Scientist: A valine sits just beyond two glycines on a helix of our target, the crossover junction endodeoxyribonuclease RuvC from Chloroflexota, and a 67-residue minibinder is modelled against that patch.

The target sequence is MLVLGVDPGTYKTGIGFVSSTNGDMAMTHSDVLSPPRSASLPDRLAWIHDRMIQIIDEIKPTVVAIERPFVSRNVKAAMAVGQAQAVAMIAASHCSIPVVNYSPREVKKAVTDHGGSSKEQVQGMVGVLLGISEPLEPSDRADALAVAICHINNSLMVDVEMRE

The starting binder is NILKRILRLSEKIDEYIAAARERLKKNGGYTPESIQKVDDLKEFFNEYIKKLAEKALKIERKKERRR

How do they meet?

Colleague: Every structure and binding effect here is computed, and none is measured. The binder lays two helices across the target helix bearing that valine, V128, along with G124, M125 and G127. Around it lie the target's charged D24, D113 and E120, and a loop containing S133 and P135. Each variant is compared with the baseline, the best design so far.

Scientist: What does L9K do in the binder?

Colleague: It ranks far worse. L9, on the first helix, only grazes the target's V128 and L129, yet with lysine there is no reliable binding pose. A charge is probably costly beside those hydrophobic side chains.

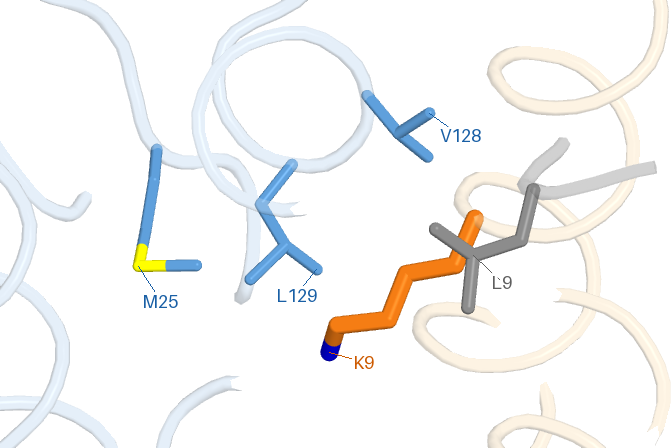
L9K beside the target's V128 and L129, with the old side chain gray, the new one orange and target residues blue. Throughout, dashed lines are the polar contacts of just the one model drawn; only those that persist from model to model count as bonds in the text.

Scientist: And Y16G, on the same helix?

Colleague: Predicted affinity decreases sharply. The tyrosine lies over the target's G124, G127 and V128, and the variant cannot be placed with confidence. Glycines leave a helix surface open for a broad ring to cover. Removing the ring probably sacrifices that fit, and glycine may also loosen the binder's helix.

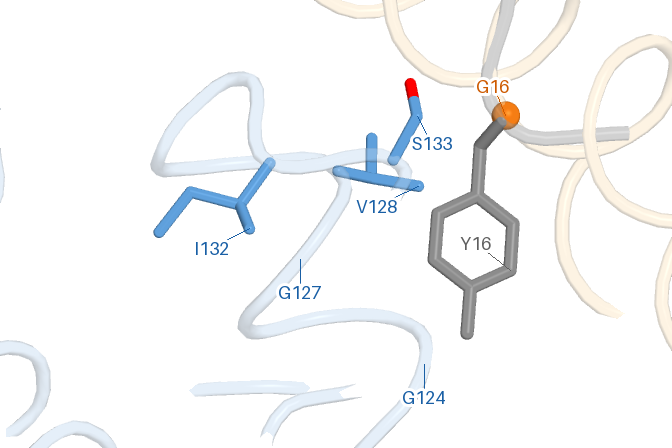
Y16G laid onto the earlier pose, near the target's G124, G127 and V128.

Scientist: What about R8Q, R23F, F45L and I59V together?

Colleague: They are predicted to be strongly deleterious. In the baseline, R8 forms a salt bridge with the target's D24, R23 hydrogen-bonds to the S133 backbone, F45 covers G124, M125 and V128, and I59 touches V160. Neither replacement for arginine keeps its charge, but with no dependable pose, the blame can't be assigned.

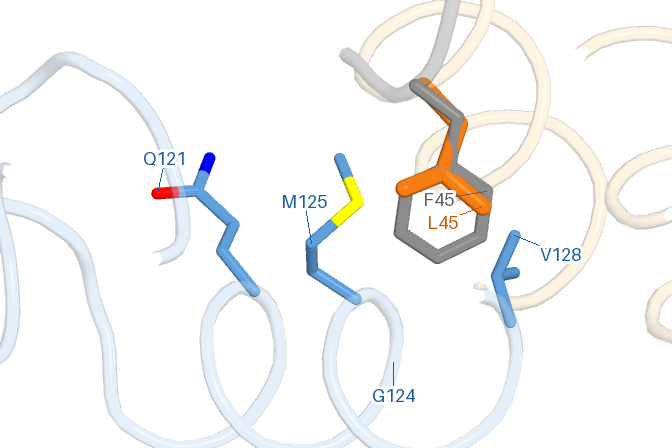
F45L with the target's G124, M125 and V128.

Scientist: How do I13A, F45M, K51G and I59L fare?

Colleague: The set is predicted to be neutral, so the baseline stays. A13 still reaches the target's V128, and M45 covers the same residues as the phenylalanine. G51 gives up contact with D113, including a backbone hydrogen bond, and L59 leaves V160. Meanwhile, the binder's Y16 picks up S133 and F44 picks up M125, so losses and gains may cancel.

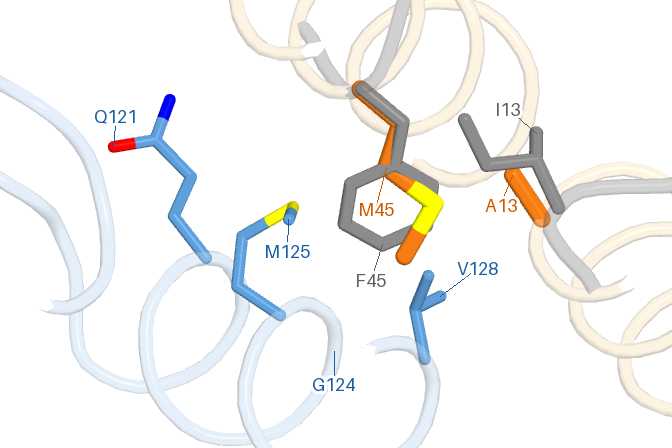
F45M and I13A near the target's G124, M125 and V128.

Scientist: Suppose F45M comes with E15R, K37R and R61A.

Colleague: That variant ranks better, and all four mutations enter the baseline. On the second helix, K37 had no lasting target contact, whereas R37 rests against E120 and forms a salt bridge with it. M45 keeps the hydrophobic contacts, R15 only brushes S133, position 61 stays off the target, and I59 loses V160. The new salt bridge is a plausible cause, though no mutation is isolated.

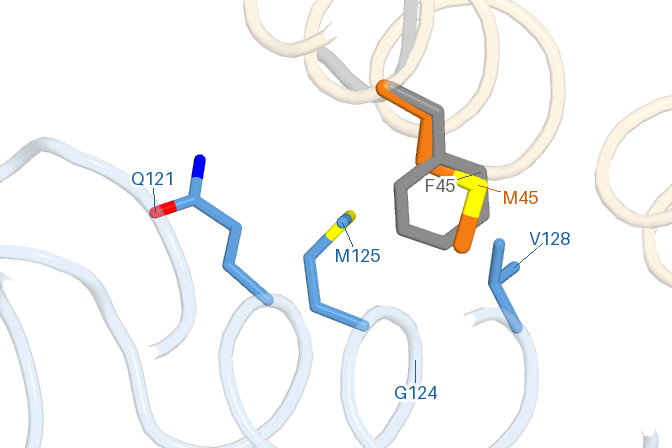
F45M against the target's Q121, G124, M125 and V128.

Scientist: What follows from R5W, R8Y, F44M and K55Y?

Colleague: A large decrease in predicted affinity, with no trustworthy pose. R5 had no stable contact, but R8 and K55 paired with the target's D24 and D113, and F44 leaned on T112 and Q121. Removing those positive charges and the ring could each contribute.

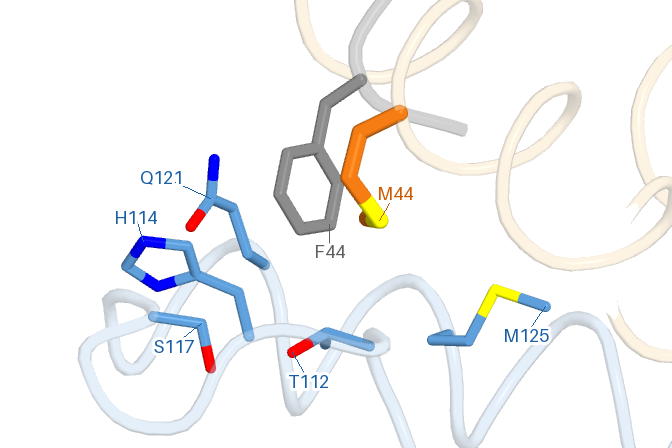
F44M near the target's T112, H114 and Q121.

Scientist: And L52Q by itself?

Colleague: It ranks much worse. Neither leucine nor glutamine at this second-helix position holds a contact with the target, so the contacts don't explain it. Perhaps the leucine helps hold the binder's helices together, a job that suits a polar amide poorly.

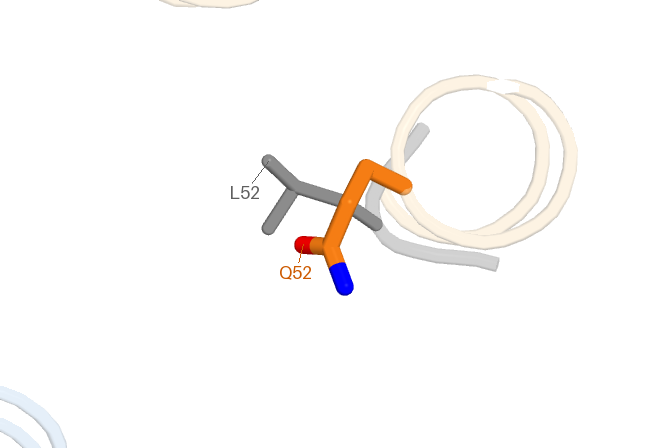
L52Q, with no target residue close enough to be drawn.

Scientist: What happens with R23W?

Colleague: It is predicted to be highly deleterious. R23, on the first helix, hydrogen-bonds to the target's S133 backbone and lies against P135, while the tryptophan variant has no convincing pose. A rigid ring presumably cannot reproduce the reach and hydrogen-bonding geometry of arginine at this loop.

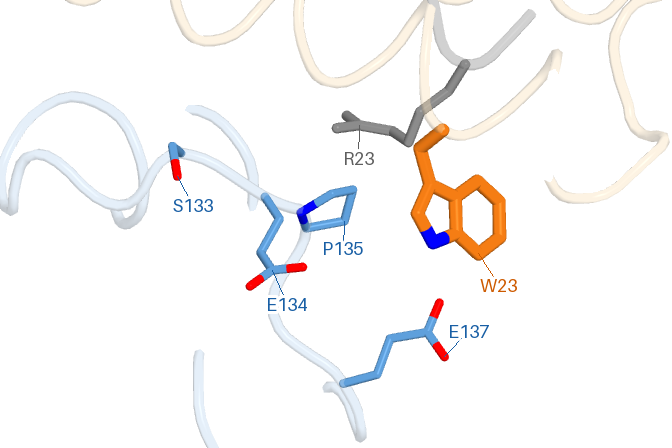
R23W beside the target's S133, E134 and P135.

Scientist: How about K51G alone?

Colleague: It ranks about the same and isn't carried forward. K51, on the second helix, touches the target's D113, and glycine loses that contact. It appears dispensable, consistent with the earlier neutral set containing this mutation.

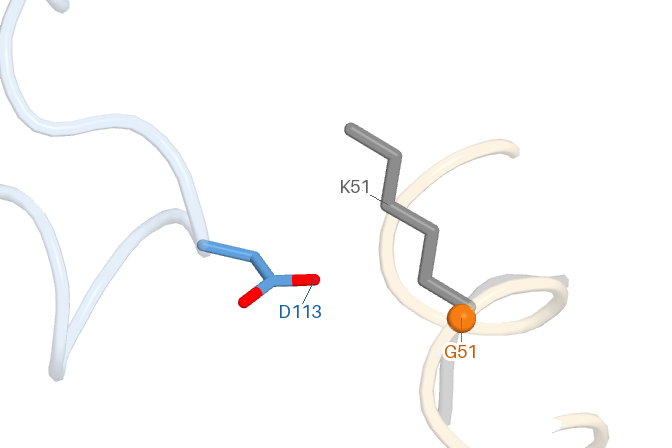
K51G next to the target's D113.

Scientist: Take R15Q, Y16N, F44S and K51Y.

Colleague: Predicted affinity decreases steeply, and the pose becomes uncertain. R15 only skimmed the target's S133, and K51 touched D113. The likelier causes are Y16 and F44, whose rings covered the target's glycine patch and its T112 and Q121, respectively. Small polar replacements would bury much less surface, although their effects aren't separated here.

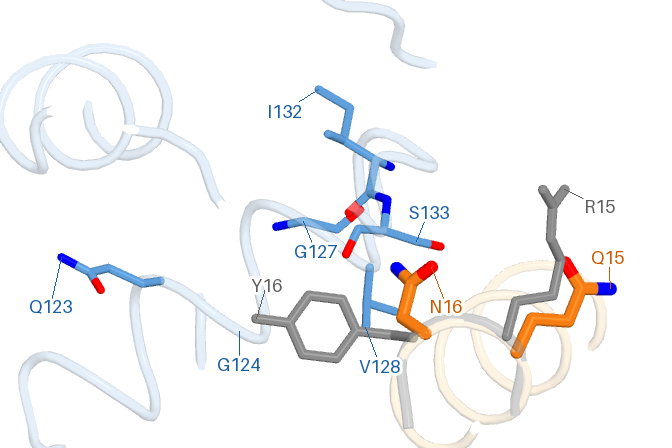
Y16N and R15Q laid onto the earlier pose, near the target's G124, G127, V128 and S133.

Scientist: What does R37Y do?

Colleague: It ranks worse. Tyrosine still rests against the target's E120, but the salt bridge is gone. That suggests the charge pairing matters beyond mere contact, and supports a role for R37 in the earlier gain.

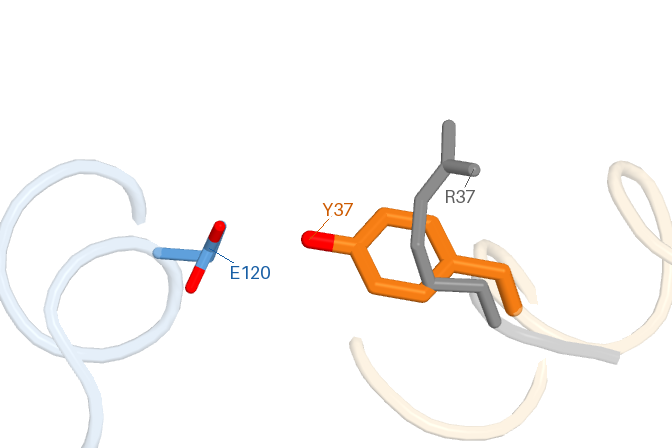
R37Y facing the target's E120.

Scientist: And L9P?

Colleague: That is predicted to be severely deleterious. Leucine's light contact with the target's V128 and L129 gives way to a model with no settled pose. Proline lacks the backbone hydrogen a helix needs, so it may distort the first helix as well as removing the leucine side chain.

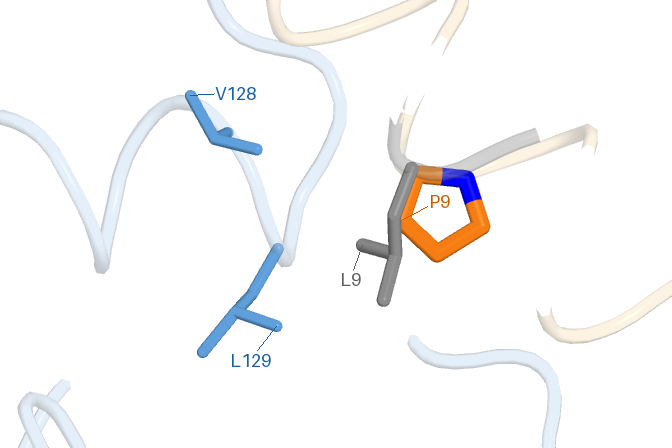
L9P near the target's V128 and L129.

Scientist: What about K12N?

Colleague: Predicted affinity increases, and N12 joins the baseline. The lysine, on the first helix, lay against the target's V128 and G131. Asparagine gives up G131, keeps V128 and hydrogen-bonds to its backbone. Elsewhere, the binder's L9 settles onto V128, F44 reaches H114, and I59 regains V160. The short amide seems to suit the exposed backbone near the end of the target helix, perhaps letting the binder sit more snugly.

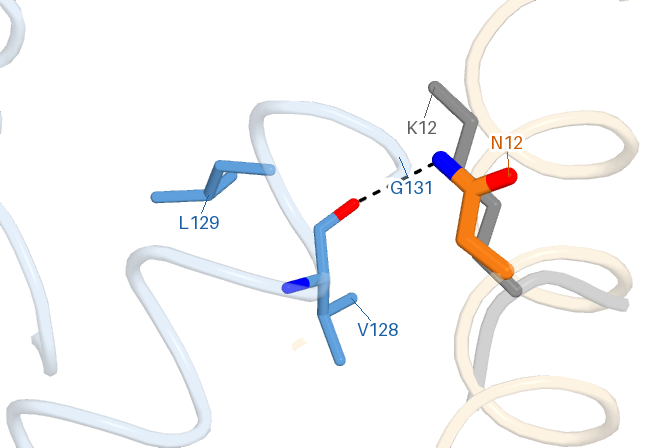
K12N with the target's V128, L129 and G131.

Scientist: How does the combination L9E, R23K, F44L and I59L rank?

Colleague: Far worse, and without a credible pose. L9 was nestled against the target's V128 and L129, where glutamate would put a charge, as lysine did. K23 might miss arginine's bond to S133, and L44 might cover less of T112, H114, Q121 and M125. I59 touched V160, but I59L has already appeared in a neutral set, making it a weaker suspect.

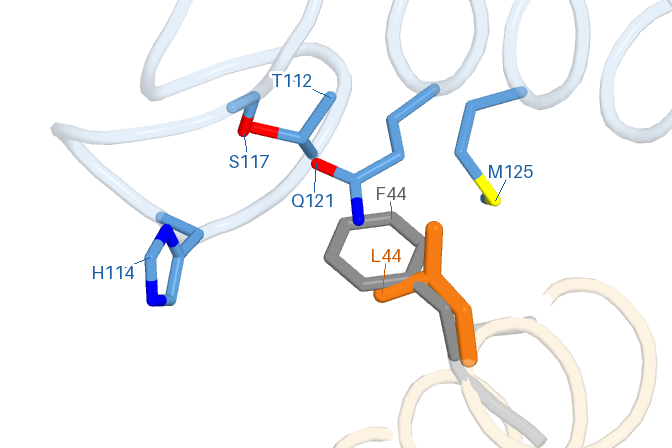
F44L laid onto the earlier pose, by the target's T112, H114, Q121 and M125.

Scientist: Consider L9I, Y16W, A19L and Y48E.

Colleague: Together they are predicted to be very deleterious, and no clear pose emerges. Y48, on the second helix, spanned the target's T112, D113, M125 and L129, so glutamate would place an acid beside another acid and hydrophobic side chains. The first-helix mutations stay hydrophobic but change shape, which might disturb L9's fit at V128 or crowd the glycine patch and S133. Any of them could contribute.

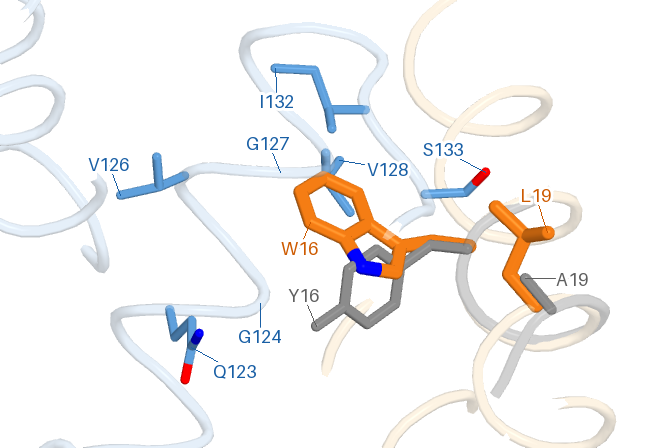
Y16W and A19L laid onto the earlier pose, near the target's G124, G127, V128 and S133.

Scientist: And N12G, L41V, Y48M and K51A?

Colleague: Predicted affinity decreases greatly, with the placement again unresolved. Glycine removes the amide that bonded to the target's V128, valine shortens a side chain that met E120 and Q121, and methionine replaces Y48's broad ring. K51 hardly reached D113 and tolerated glycine, so the other mutations seem more likely to be responsible.

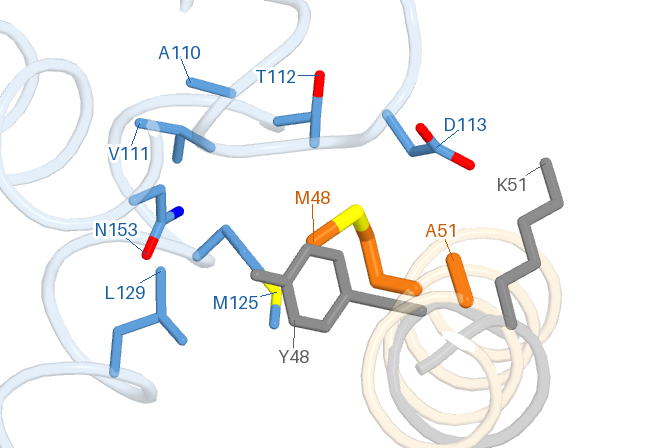
Y48M and K51A near the target's T112, D113, M125 and L129.

Scientist: What comes of F44M, Y48E, K51I and K63R?

Colleague: The variant ranks much worse and lacks a reliable pose. K51 was marginal at the interface, and K63 made no lasting contact. F44 and Y48, however, jointly covered the target's T112 and M125. Losing both rings while adding an acid near D113 is a reasonable explanation, though unproven.

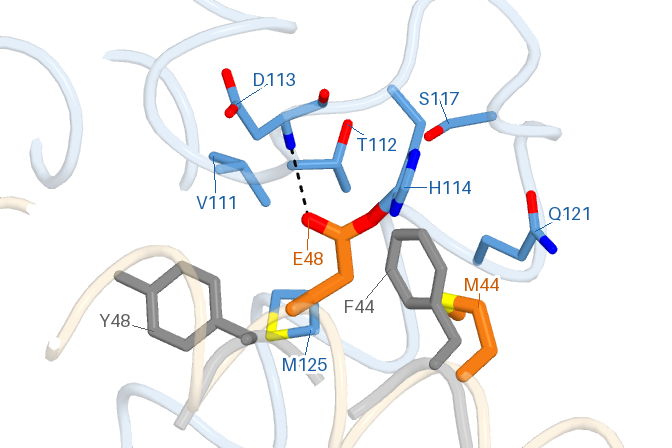
Y48E and F44M beside the target's T112, D113, Q121 and M125.

Scientist: How about L9A, N12Q, R37E and Y48I?

Colleague: They are predicted to be strongly deleterious. A9 only brushes the target's V128 and loses L129. Q12 touches V128 and G131 without the backbone hydrogen bond, and E37 loses E120, which it would tend to repel. I48 keeps T112 and M125 but drops D113 and L129, while F44 loses H114. New contacts from the binder's I49 to M125 and I59 to M157 apparently don't compensate, and no single mutation can be blamed.

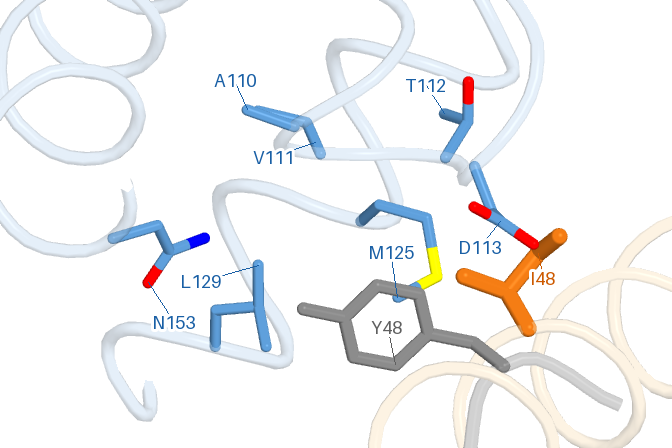
Y48I with the target's T112, D113, M125 and L129.

Scientist: Which design is best overall?

Colleague: The one carrying K12N, E15R, K37R, F45M and R61A. It ranks far better than the start, and its interface is predicted with confidence.

Its sequence is NILKRILRLSENIDRYIAAARERLKKNGGYTPESIQRVDDLKEFMNEYIKKLAEKALKIEAKKERRR

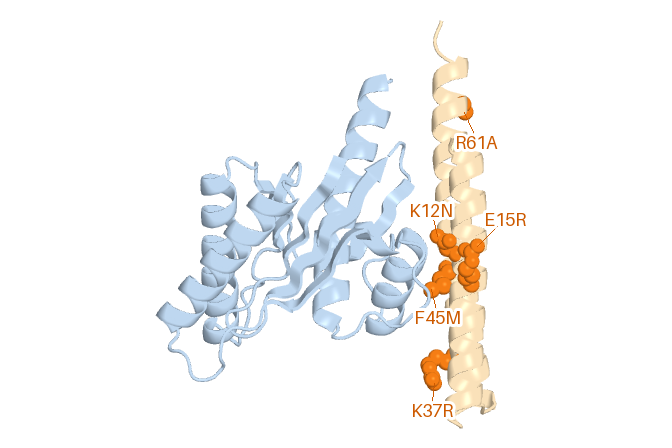
The whole final complex, with the target pale blue, the binder pale orange and side chains that differ from the start as orange spheres.

Scientist: So what does this target want from a binder?

Colleague: The predictions favor hydrophobic cover for its G124 to L129 stretch. On the binder, that means leucine at 9, tyrosine at 16 over the glycines, and methionine or phenylalanine at 45. F44 and Y48 extend the cover toward the target's T112, though the evidence for their rings comes only from combined mutations.

Around that center, the predictions favor asparagine at 12 for the target's V128 backbone, arginine at 23 for the S133 loop, and arginine at 37 for E120. The binder's R8 and K55 also pair with D24 and D113, but neither is changed alone. Position 51 looks tolerant, whereas L52 is worth keeping despite lying off the interface. The changes to avoid are a charge or proline at 9, stripping the ring from 16, a bulky aromatic at 23, a polar residue such as glutamine at 52, and probably acids facing the target's D113 or E120.